The target is a bacterial ABM domain-containing protein. The site on it is formed mainly by helices, with an adjoining loop and a few strand residues, and the binder is an antibody Fv.

Target sequence: MSAKYSNVVRFMVKPGMNDAFEKAVHSGGGLHNGELHQVFIKTGDRSYCGWSFWESEEAMVAARPELIEYLDTCREYLEEISPELGVTDPVSGPVIHDISRD

Starting design: VH: EVQLVESGGGLVKPGGSLRLSCAASGFTFSKFSMHWVRQTPEKRLEWVATITGEEGNTYFPDSVKGRFTISRDNAKNSLYLQMNSLRAEDTAVYYCARDKHANWLYDRQIFGVWGQGTTVTVSS VL: DIVMTQTPLSLSVTPGQPASISCKSSQRIGGKSKSLGANWYLQKPGQSPQLLIYYTSKRASGVPDRFSGSGSGTDFTLKISRVEAEDVGVYYCMQGKYFPLTFGGGTKVEIK

The predicted pose of the binder on its target:
């Protein structure tokens, strides 16, 4: 099934908490209902980016309570990015181009 | 200073329409989810509508779904509530509210900033 | 829909004495490892509501430390260690995890 919707979330980890955060990511379980693909990358010394692909916007919104519970498990490892953002910097939108190799 | 200023309230007959506005200042408006929350004459608080920031996704409770529309103009830092097919039970003070943080998807809605409210009275 | 039930409906407090307000949700609003589900608002006479407590126990900016929140699962409590005249108003709990977003019915706090 091709993804129709996607979200990207940036995180900043507190000094010394990289390993704890990464363990929480690895132990976060499988994909949420309607989530087709999930990737986390390390983008700097204490910065990370999570990227998810969903069957639809509705599927992503329906998973929101589980996404909130996920953040709750790792919130203590996260640094405030800014007063306006808090501990996460998310964006989401429709997929306009999706190419993959078989 | 973060400010939210509502306007557009008034007296309207059942079945009528009214459009509320909220002027926002002091923050990056386009990044935040915005909300309408109403306070009934009995002093109950009821969530009425949400619109997300850049994405523009909208959410409503069943009590107003199909009758109310929420919109925003990010260039003008303005939030709107179009209320159609008004009923007596829609009588309330309507508040504009902003989330505490710009994260609607991974975080709880937390109404960090409230306007002063604008009064809507639906009466024959 | 998640029903937020507040008790008591009103509370009359001698100045300097403690006050305690209970909020119970009809289903679990906190996470299994953290109980971060409750928000509290205060509406002073003639004013708009203002955020008081979020994530169950975290005070909003400028909120005095005589206000504290606690709770887990479905049971949440707001405490005022020593009520002052400026604390009078209506207190509302709220959950923001599940749509539709829902408030408690309010607790009026007065000085006697």
């Amino acid at each position: 099934m091709s993804a129709k919707y996607s979200n990207v979330v940036r995180f900043m980890v507190k000094p010394g908490m990289n390993d704890a955060f990464e363990k929480a990511v690895h132990s976060g379980g499988g994909l949420h209902n309607g989530e087709l693909h999930q990737v986390f990358i390390k983008t700097g010394d204490r910065s990370y980016c999570g990227w998810s692909f969903w069957e639809s916007e509705e599927a992503m919104v329906a998973a929101r309570p589980e996404l909130i519970e996920y953040l709750d498990t790792c919130r203590e490892y996260l640094e405030e990015i800014s007063p306006e953002l808090g501990v996460t910097d998310p964006v989401s939108g429709p997929v306009i181009h999706d190419i993959s190799r078989d | 200073e973060v400010q939210l200023v509502e306007s557009g309230g008034g007296l309207v007959k059942p079945g009528g329409s009214l459009r509320l506005s909220c002027a926002a200042s002091g923050f990056t408006f386009s990044k935040f989810s915005m909300h309408w929350v109403r306070q009934t004459p009995e002093k109950r608080l009821e969530w009425v509508a949400t619109i997300t920031g850049e994405e523009g996704n909208t959410y409503f409770p069943d009590s107003v779904k199909g009758r109310f529309t929420i919109s925003r103009d990010n260039a003008k830092n303005s939030l709107y509530l179009q209320m159609n097919s008004l009923r007596a039970e829609d009588t309330a003070v309507y508040y504009c509210a902003r989330d505490k943080h710009a994260n609607w998807l991974y975080d709880r809605q937390i109404f960090g900033v409230w306007g002063q409210g604008t009064t809507v009275t639906v009466s024959s | 829909d998640i029903v937020m039930t507040q008790t008591p409906l009103s509370l009359s407090v001698t100045p300097g004495q403690p006050a305690s307000i209970s909020c119970k949700s009809s289903q679990r609003i906190g996470g299994k490892s953290k109980s971060l589900g409750a928000n509290w608002y205060l509406q002073k006479p003639g004013q708009s509501p203002q955020l008081l407590i979020y994530y169950t126990s975290k005070r909003a900016s400028g909120v005095p430390d005589r206000f504290s929140g606690s709770g887990s699962g479905t049971d949440f409590t707001l405490k005022i260690s020593r009520v002052e005249a400026e604390d009078v108003g209506v207190y509302y709990c709220m959950q923001g995890k599940y749509f539709p977003l829902t408030f408690g019915g309010g607790t009026k706090v007065e000085i006697k």

Binder residues are marked HC (heavy chain) or LC (light chain), and unmarked residues belong to the target. Numbering is sequential along each chain, not by an antibody scheme. All structures and effects on binding described here are computed, and none is measured.

Problem: In the starting design, HC E55 in CDR-H2 hydrogen-bonds to the target's S92. What does HC E55L do?

Solution: Predicted binding hardly changes, so the starting design remains the current lead. Leucine gives up the bond and rests against Y5 and P94, apparently an even trade.

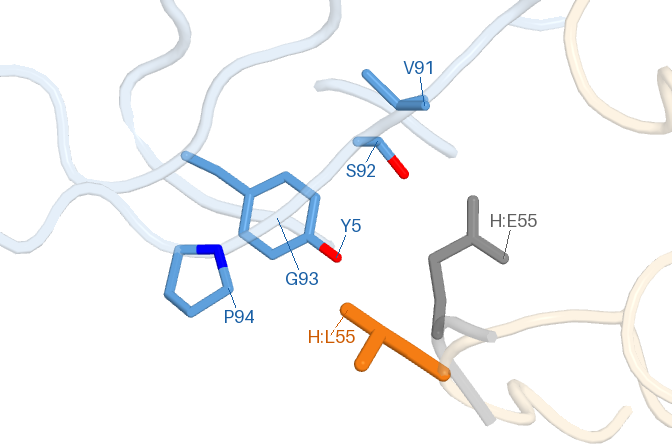
HC E55L near target Y5, S92 and P94, with the old side chain gray, the new one orange and target residues blue. Each close-up shows one of several predicted models, with close polar atoms joined by dashes; the description keeps to bonds found in a majority of the models.

Problem: HC K100 in CDR-H3 only grazes P83 and E84. How does HC K100S fare?

Solution: It is expected to be neutral and is not kept. Serine makes no lasting target contact, and the lysine probably contributes little.

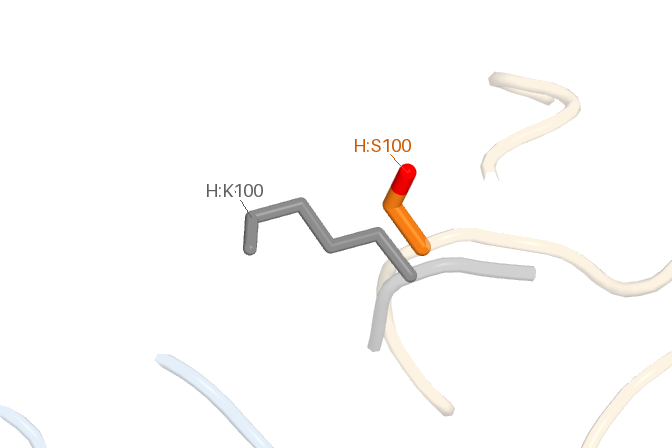
HC K100S, with no target residue near enough to draw.

Problem: HC N57 in CDR-H2 lies against E57 and hydrogen-bonds to it, while LC L36 in CDR-L1 touches D72. What comes of HC N57Y + LC L36Y?

Solution: The pair is expected to help and joins the current lead. HC Y57 keeps the E57 contacts and adds V61. LC Y36 covers D72 and R75 and bonds to the backbone of E76. Broader ring contact may outweigh losses elsewhere, including the HC E55 bond to S92, but this round cannot divide the credit.

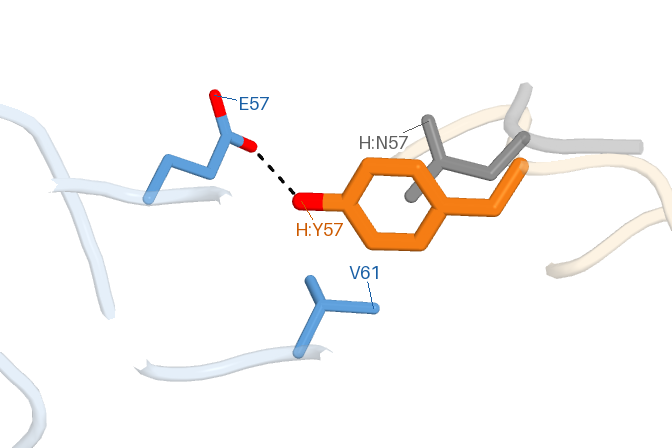
HC N57Y beside target E57 and V61, with the old binder laid onto the new pose.

Problem: LC K97 in CDR-L3 touches P65 and I68, forms a salt bridge with E69 and bonds to R64 through its backbone. Does LC K97T change things?

Solution: Little difference is predicted, and lysine stays. Threonine retains only the backbone bond. Elsewhere, LC G31 gains a backbone bond to D72 as LC G96 loses one to R64. The salt bridge seems dispensable here.

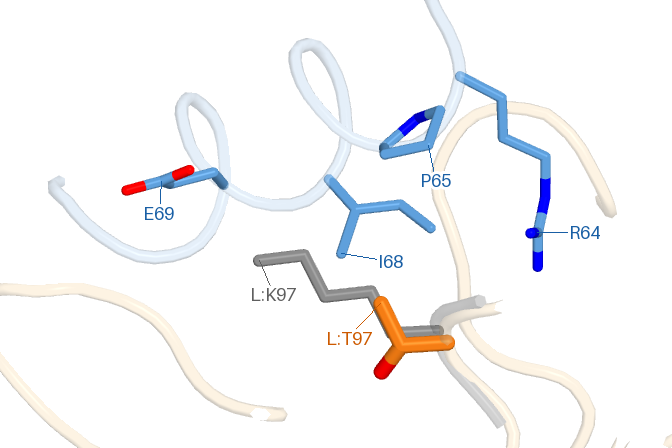
LC K97T with target R64, P65, I68 and E69.

Problem: LC Y36 lies over D72 and R75 and bonds to the E76 backbone. What happens when LC Y36F removes its hydroxyl?

Solution: This is expected neither to help nor to hurt, so tyrosine remains. Phenylalanine preserves the packing without the bond, suggesting that the hydroxyl matters little.

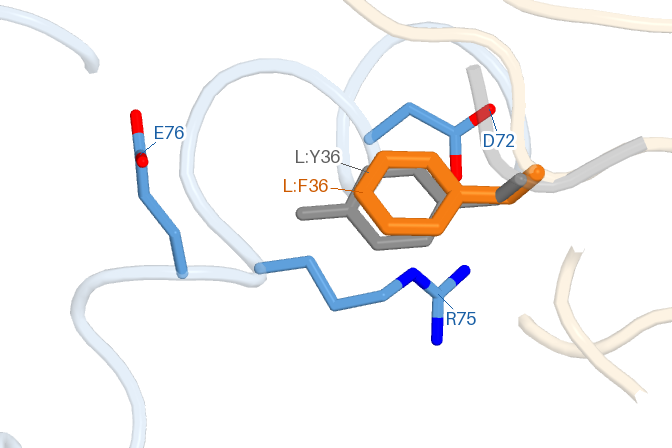
LC Y36F with target D72, R75 and E76.

Problem: HC L105 in CDR-H3 nestles among M60, R64 and L67. What is the effect of HC L105D?

Solution: It is expected to hurt and is dropped. Aspartate only brushes M60 and R64. A short, charged side chain probably suits this largely nonpolar patch poorly, despite the nearby arginine.

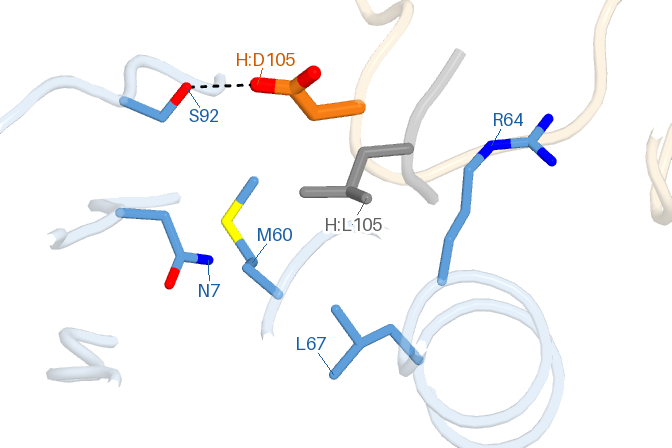
HC L105D with target M60, R64 and L67.

Problem: HC H101 in CDR-H3 sits against the target loop at L85 and G86. How does HC H101Y compare?

Solution: The substitution is expected to help and is carried forward. Tyrosine holds both contacts and reaches P83, while HC Y106 picks up P90. Fuller coverage of the loop likely offsets losses such as the HC N103 bond to T88.

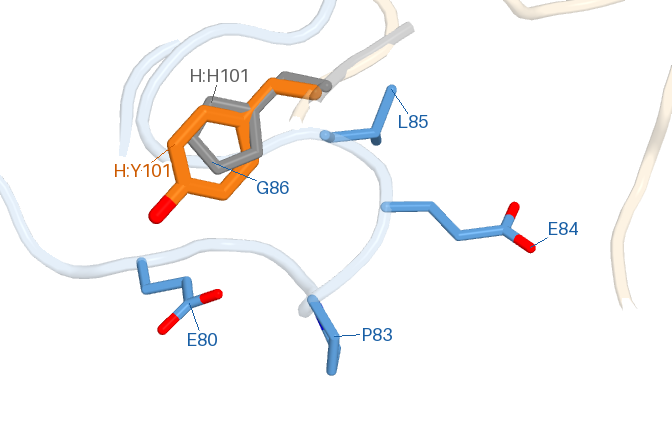
HC H101Y with target P83, L85 and G86.

Problem: HC Q109 in CDR-H3 hydrogen-bonds to R64. What follows from HC Q109I?

Solution: Isoleucine is expected to help, and it enters the current lead. It loses the bond and scarcely meets R64, so the contacts do not explain the gain.

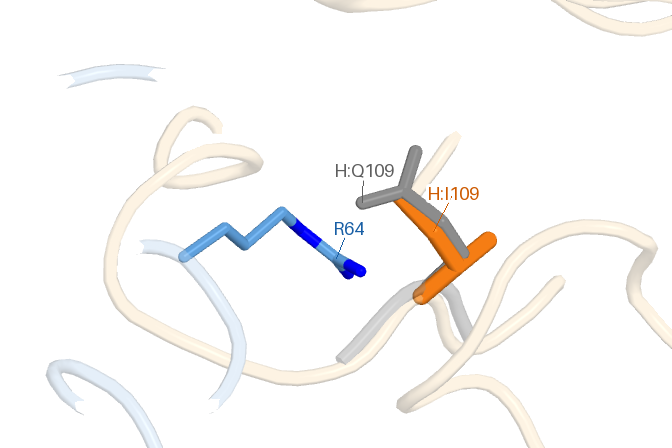
HC Q109I beside target R64.

Problem: HC R108 in CDR-H3 forms a salt bridge with D72, close to the like-charged R75. LC K97 contacts R64, P65, I68 and E69. What about HC R108L + LC K97V?

Solution: Together they are expected to hurt badly, and neither is kept. The salt bridges to D72 and E69 both vanish. Leucine only skims R64 and I68, while valine retains P65 and the backbone bond to R64. Since LC K97T is tolerated, losing the arginine is the likelier cause, though no variant isolates it.

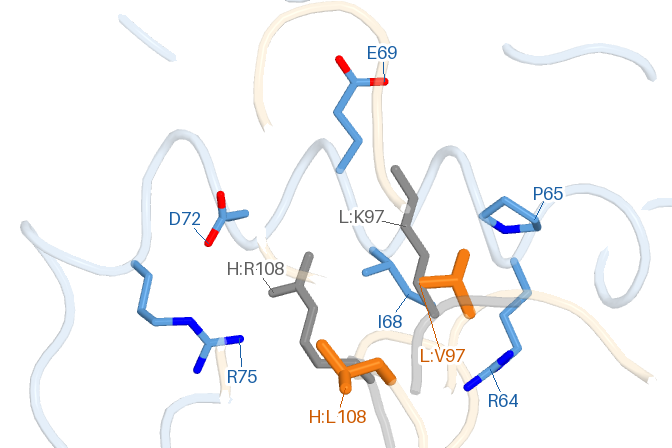
HC R108L + LC K97V with target R64, P65, I68, E69, D72 and R75.

Problem: In the current lead, HC L105 touches M60, V61, R64 and L67. How does HC L105Y perform?

Solution: Tyrosine is expected to hurt, so leucine stays. The ring packs against M60 alone, suggesting that this patch needs a particular shape more than added bulk.

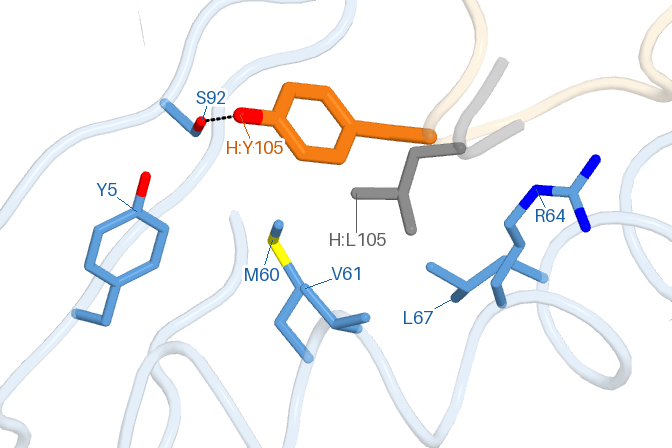
HC L105Y with target M60, V61, R64 and L67.

Problem: In CDR-H3, HC Y106 bonds to N7 and rests on V9, L67 and P90. HC D107 pairs with R75, touches L71, lies near the like-charged D72 and makes a backbone bond to R64. What does HC Y106M + HC D107Q do?

Solution: This round is expected to hurt and is set aside. Methionine touches just V9 and L71. Glutamine keeps the R64 and L71 contacts but exchanges the salt bridge for hydrogen bonds to R75, T88 and the L85 backbone. The lost ring, the lost charge or both could be responsible.

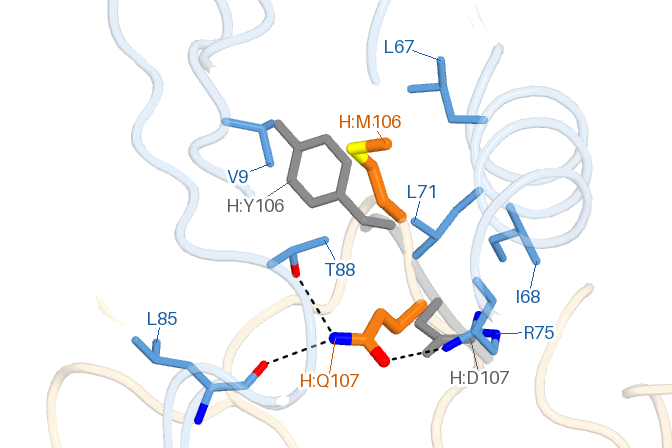
HC Y106M + HC D107Q with target V9, L67, L71, R75, L85 and T88.

Problem: HC Y57 bonds to E57 and leans on both E57 and V61. What results from HC Y57A?

Solution: Trimming to alanine is expected to hurt, and tyrosine is retained. Alanine hardly reaches E57. HC E55 regains S92 and HC Y59 regains V61, but these apparently cannot replace the tyrosine.

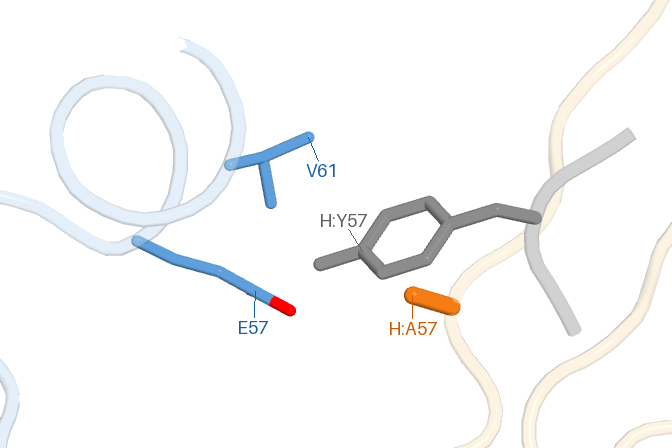
HC Y57A with target E57 and V61.

Problem: LC G31 in CDR-L1 bonds to D72 through its backbone. Does LC G31D make a difference?

Solution: Essentially none is predicted, and glycine stays. Aspartate loses the bond and lightly touches D72 and T73, so that bond probably counts for little.

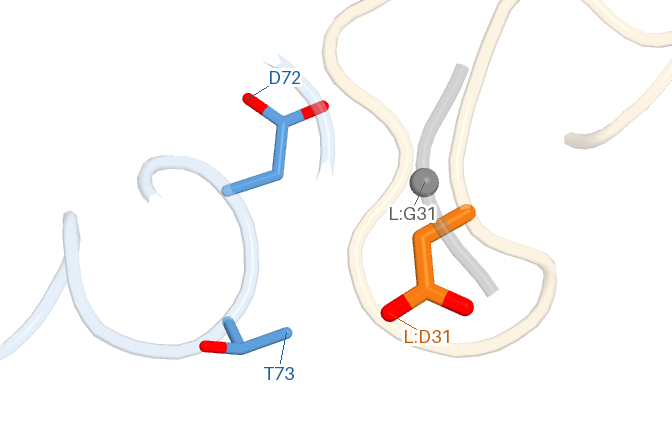
LC G31D with target D72 and T73.

Problem: LC G96 in CDR-L3 makes a backbone bond to R64. How does LC G96T turn out?

Solution: It is expected to hurt severely and is discarded. The bond disappears, threonine only grazes R64, and neighbouring LC K97 loses I68. The bond is also lost with the neutral LC K97T, so the larger issue may be a need for glycine's small size or backbone freedom.

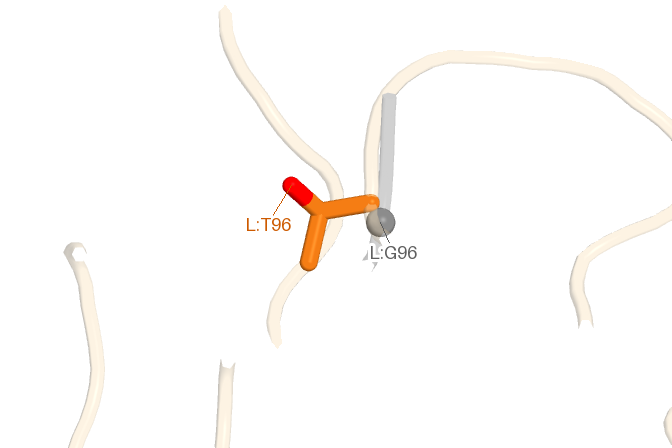
LC G96T, with no target residue close enough to show.

Problem: HC Y106 spans V9, L67 and P90 and bonds to N7. What does HC Y106E bring?

Solution: Glutamate is expected to hurt, leaving the current lead unchanged. It bonds to T88 and touches P90 but abandons N7, V9 and L67. This mostly nonpolar surface likely prefers a ring to a charge.

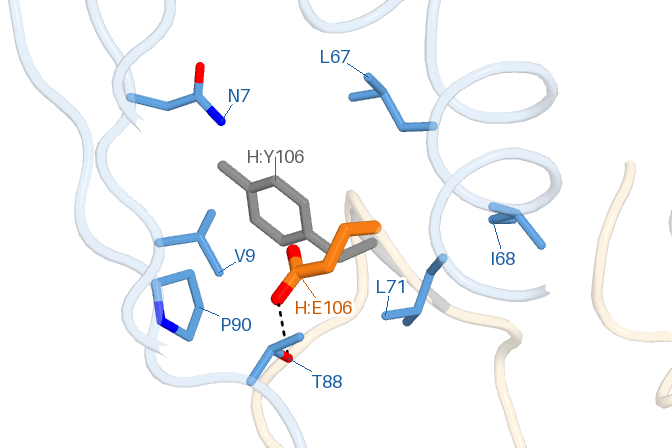
HC Y106E with target N7, V9, L67, T88 and P90.

Problem: HC Y59 in CDR-H2 now makes only glancing contact with V61. What happens with HC Y59F?

Solution: Removing the hydroxyl is expected to hurt, so tyrosine remains. Phenylalanine packs against V61, while HC L105 loses V61 and HC Y106 loses P90. Those shifts may contribute, but the contacts give no clear explanation.

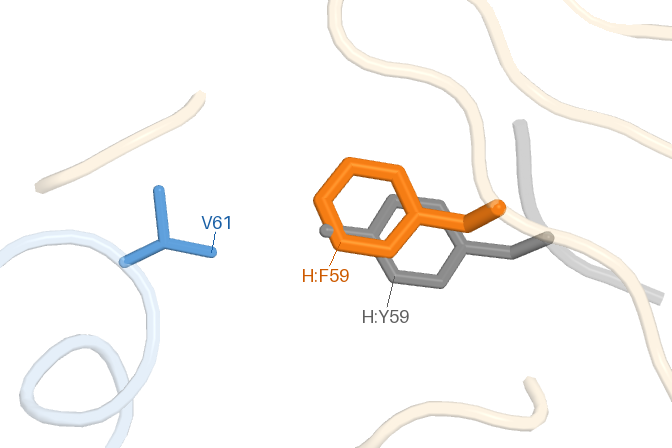
HC Y59F beside target V61.

Problem: HC Y101 covers P83, L85 and G86. Where does HC Y101T leave the design?

Solution: The change is expected to hurt and is not adopted. Threonine holds only L85. New bonds from HC N103 to the L85 and T88 backbones do not seem to compensate, consistent with a large ring serving this loop better.

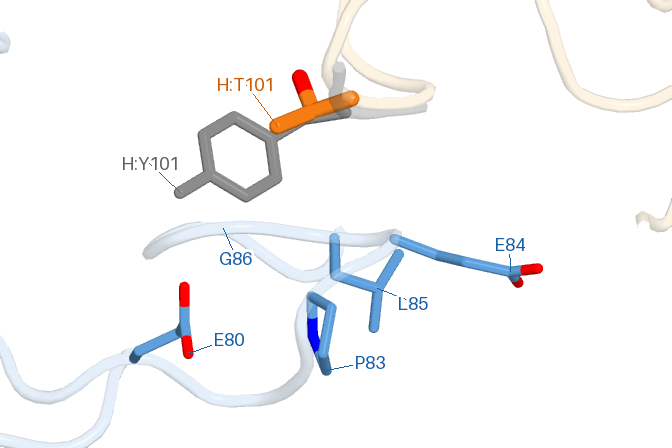
HC Y101T with target P83, L85 and G86.

Problem: HC L105 sits among M60, V61, R64 and L67, and LC G31 has its backbone bond to D72. How does HC L105E + LC G31Y fare?

Solution: The combination is expected to hurt and is left out. Glutamate keeps only M60, and tyrosine trades the D72 bond for contact with E69 and T73. The other substitutions at HC L105 point to the lost leucine as the likely cause, though the two effects are not separated.

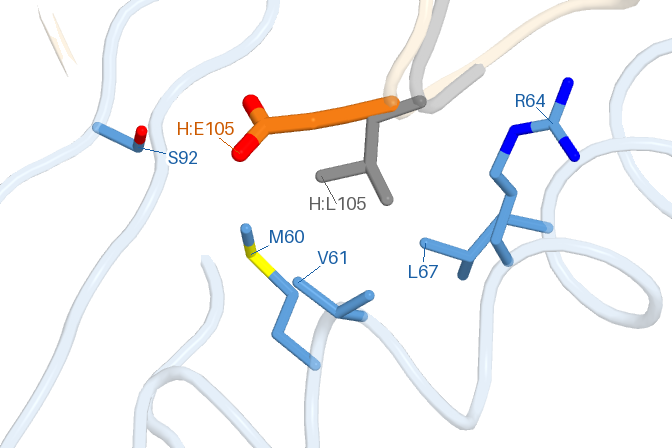
HC L105E with target M60, V61, R64 and L67.

The best design overall carries HC N57Y + HC H101Y + HC Q109I + LC L36Y. It is predicted to bind far better than the start, with a confidently modelled interface.

Final design: VH: EVQLVESGGGLVKPGGSLRLSCAASGFTFSKFSMHWVRQTPEKRLEWVATITGEEGYTYFPDSVKGRFTISRDNAKNSLYLQMNSLRAEDTAVYYCARDKYANWLYDRIIFGVWGQGTTVTVSS VL: DIVMTQTPLSLSVTPGQPASISCKSSQRIGGKSKSYGANWYLQKPGQSPQLLIYYTSKRASGVPDRFSGSGSGTDFTLKISRVEAEDVGVYYCMQGKYFPLTFGGGTKVEIK

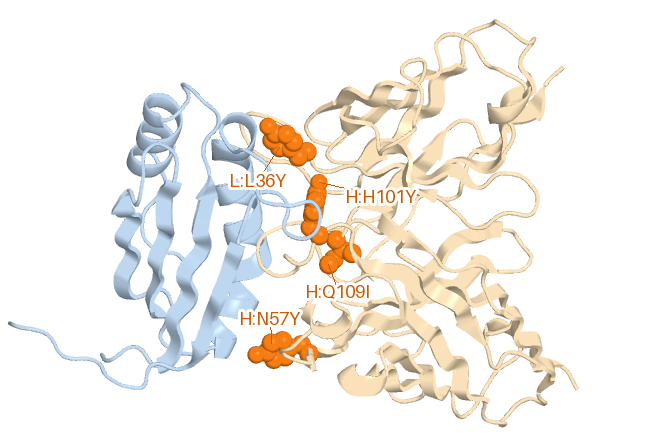
The final complex, with the target pale blue, the binder pale orange and the side chains that differ from the start as orange spheres.

Against this target, the predictions favor an interface centered on CDR-H3. They prefer leucine at HC 105 for the patch of M60, V61 and L67, tyrosine at HC 106 for N7, V9 and P90, and tyrosine at HC 101 for the loop from P83 to G86. Around these, they favor tyrosine at HC 57 against E57 and V61 and, for unclear reasons, isoleucine at HC 109 and tyrosine at HC 59. Tyrosine and phenylalanine serve about equally at LC 36.

They also favor keeping glycine at LC 96 beside R64, and the salt bridges from HC D107 to R75 and HC R108 to D72, although the evidence for those charges comes only from paired substitutions. HC 55, HC 100, LC 31 and LC 97 tolerate the single substitutions tried. The changes to avoid are acids or a bulky ring at HC 105, an acid at HC 106, small side chains at HC 57 or HC 101, and added bulk at LC 96.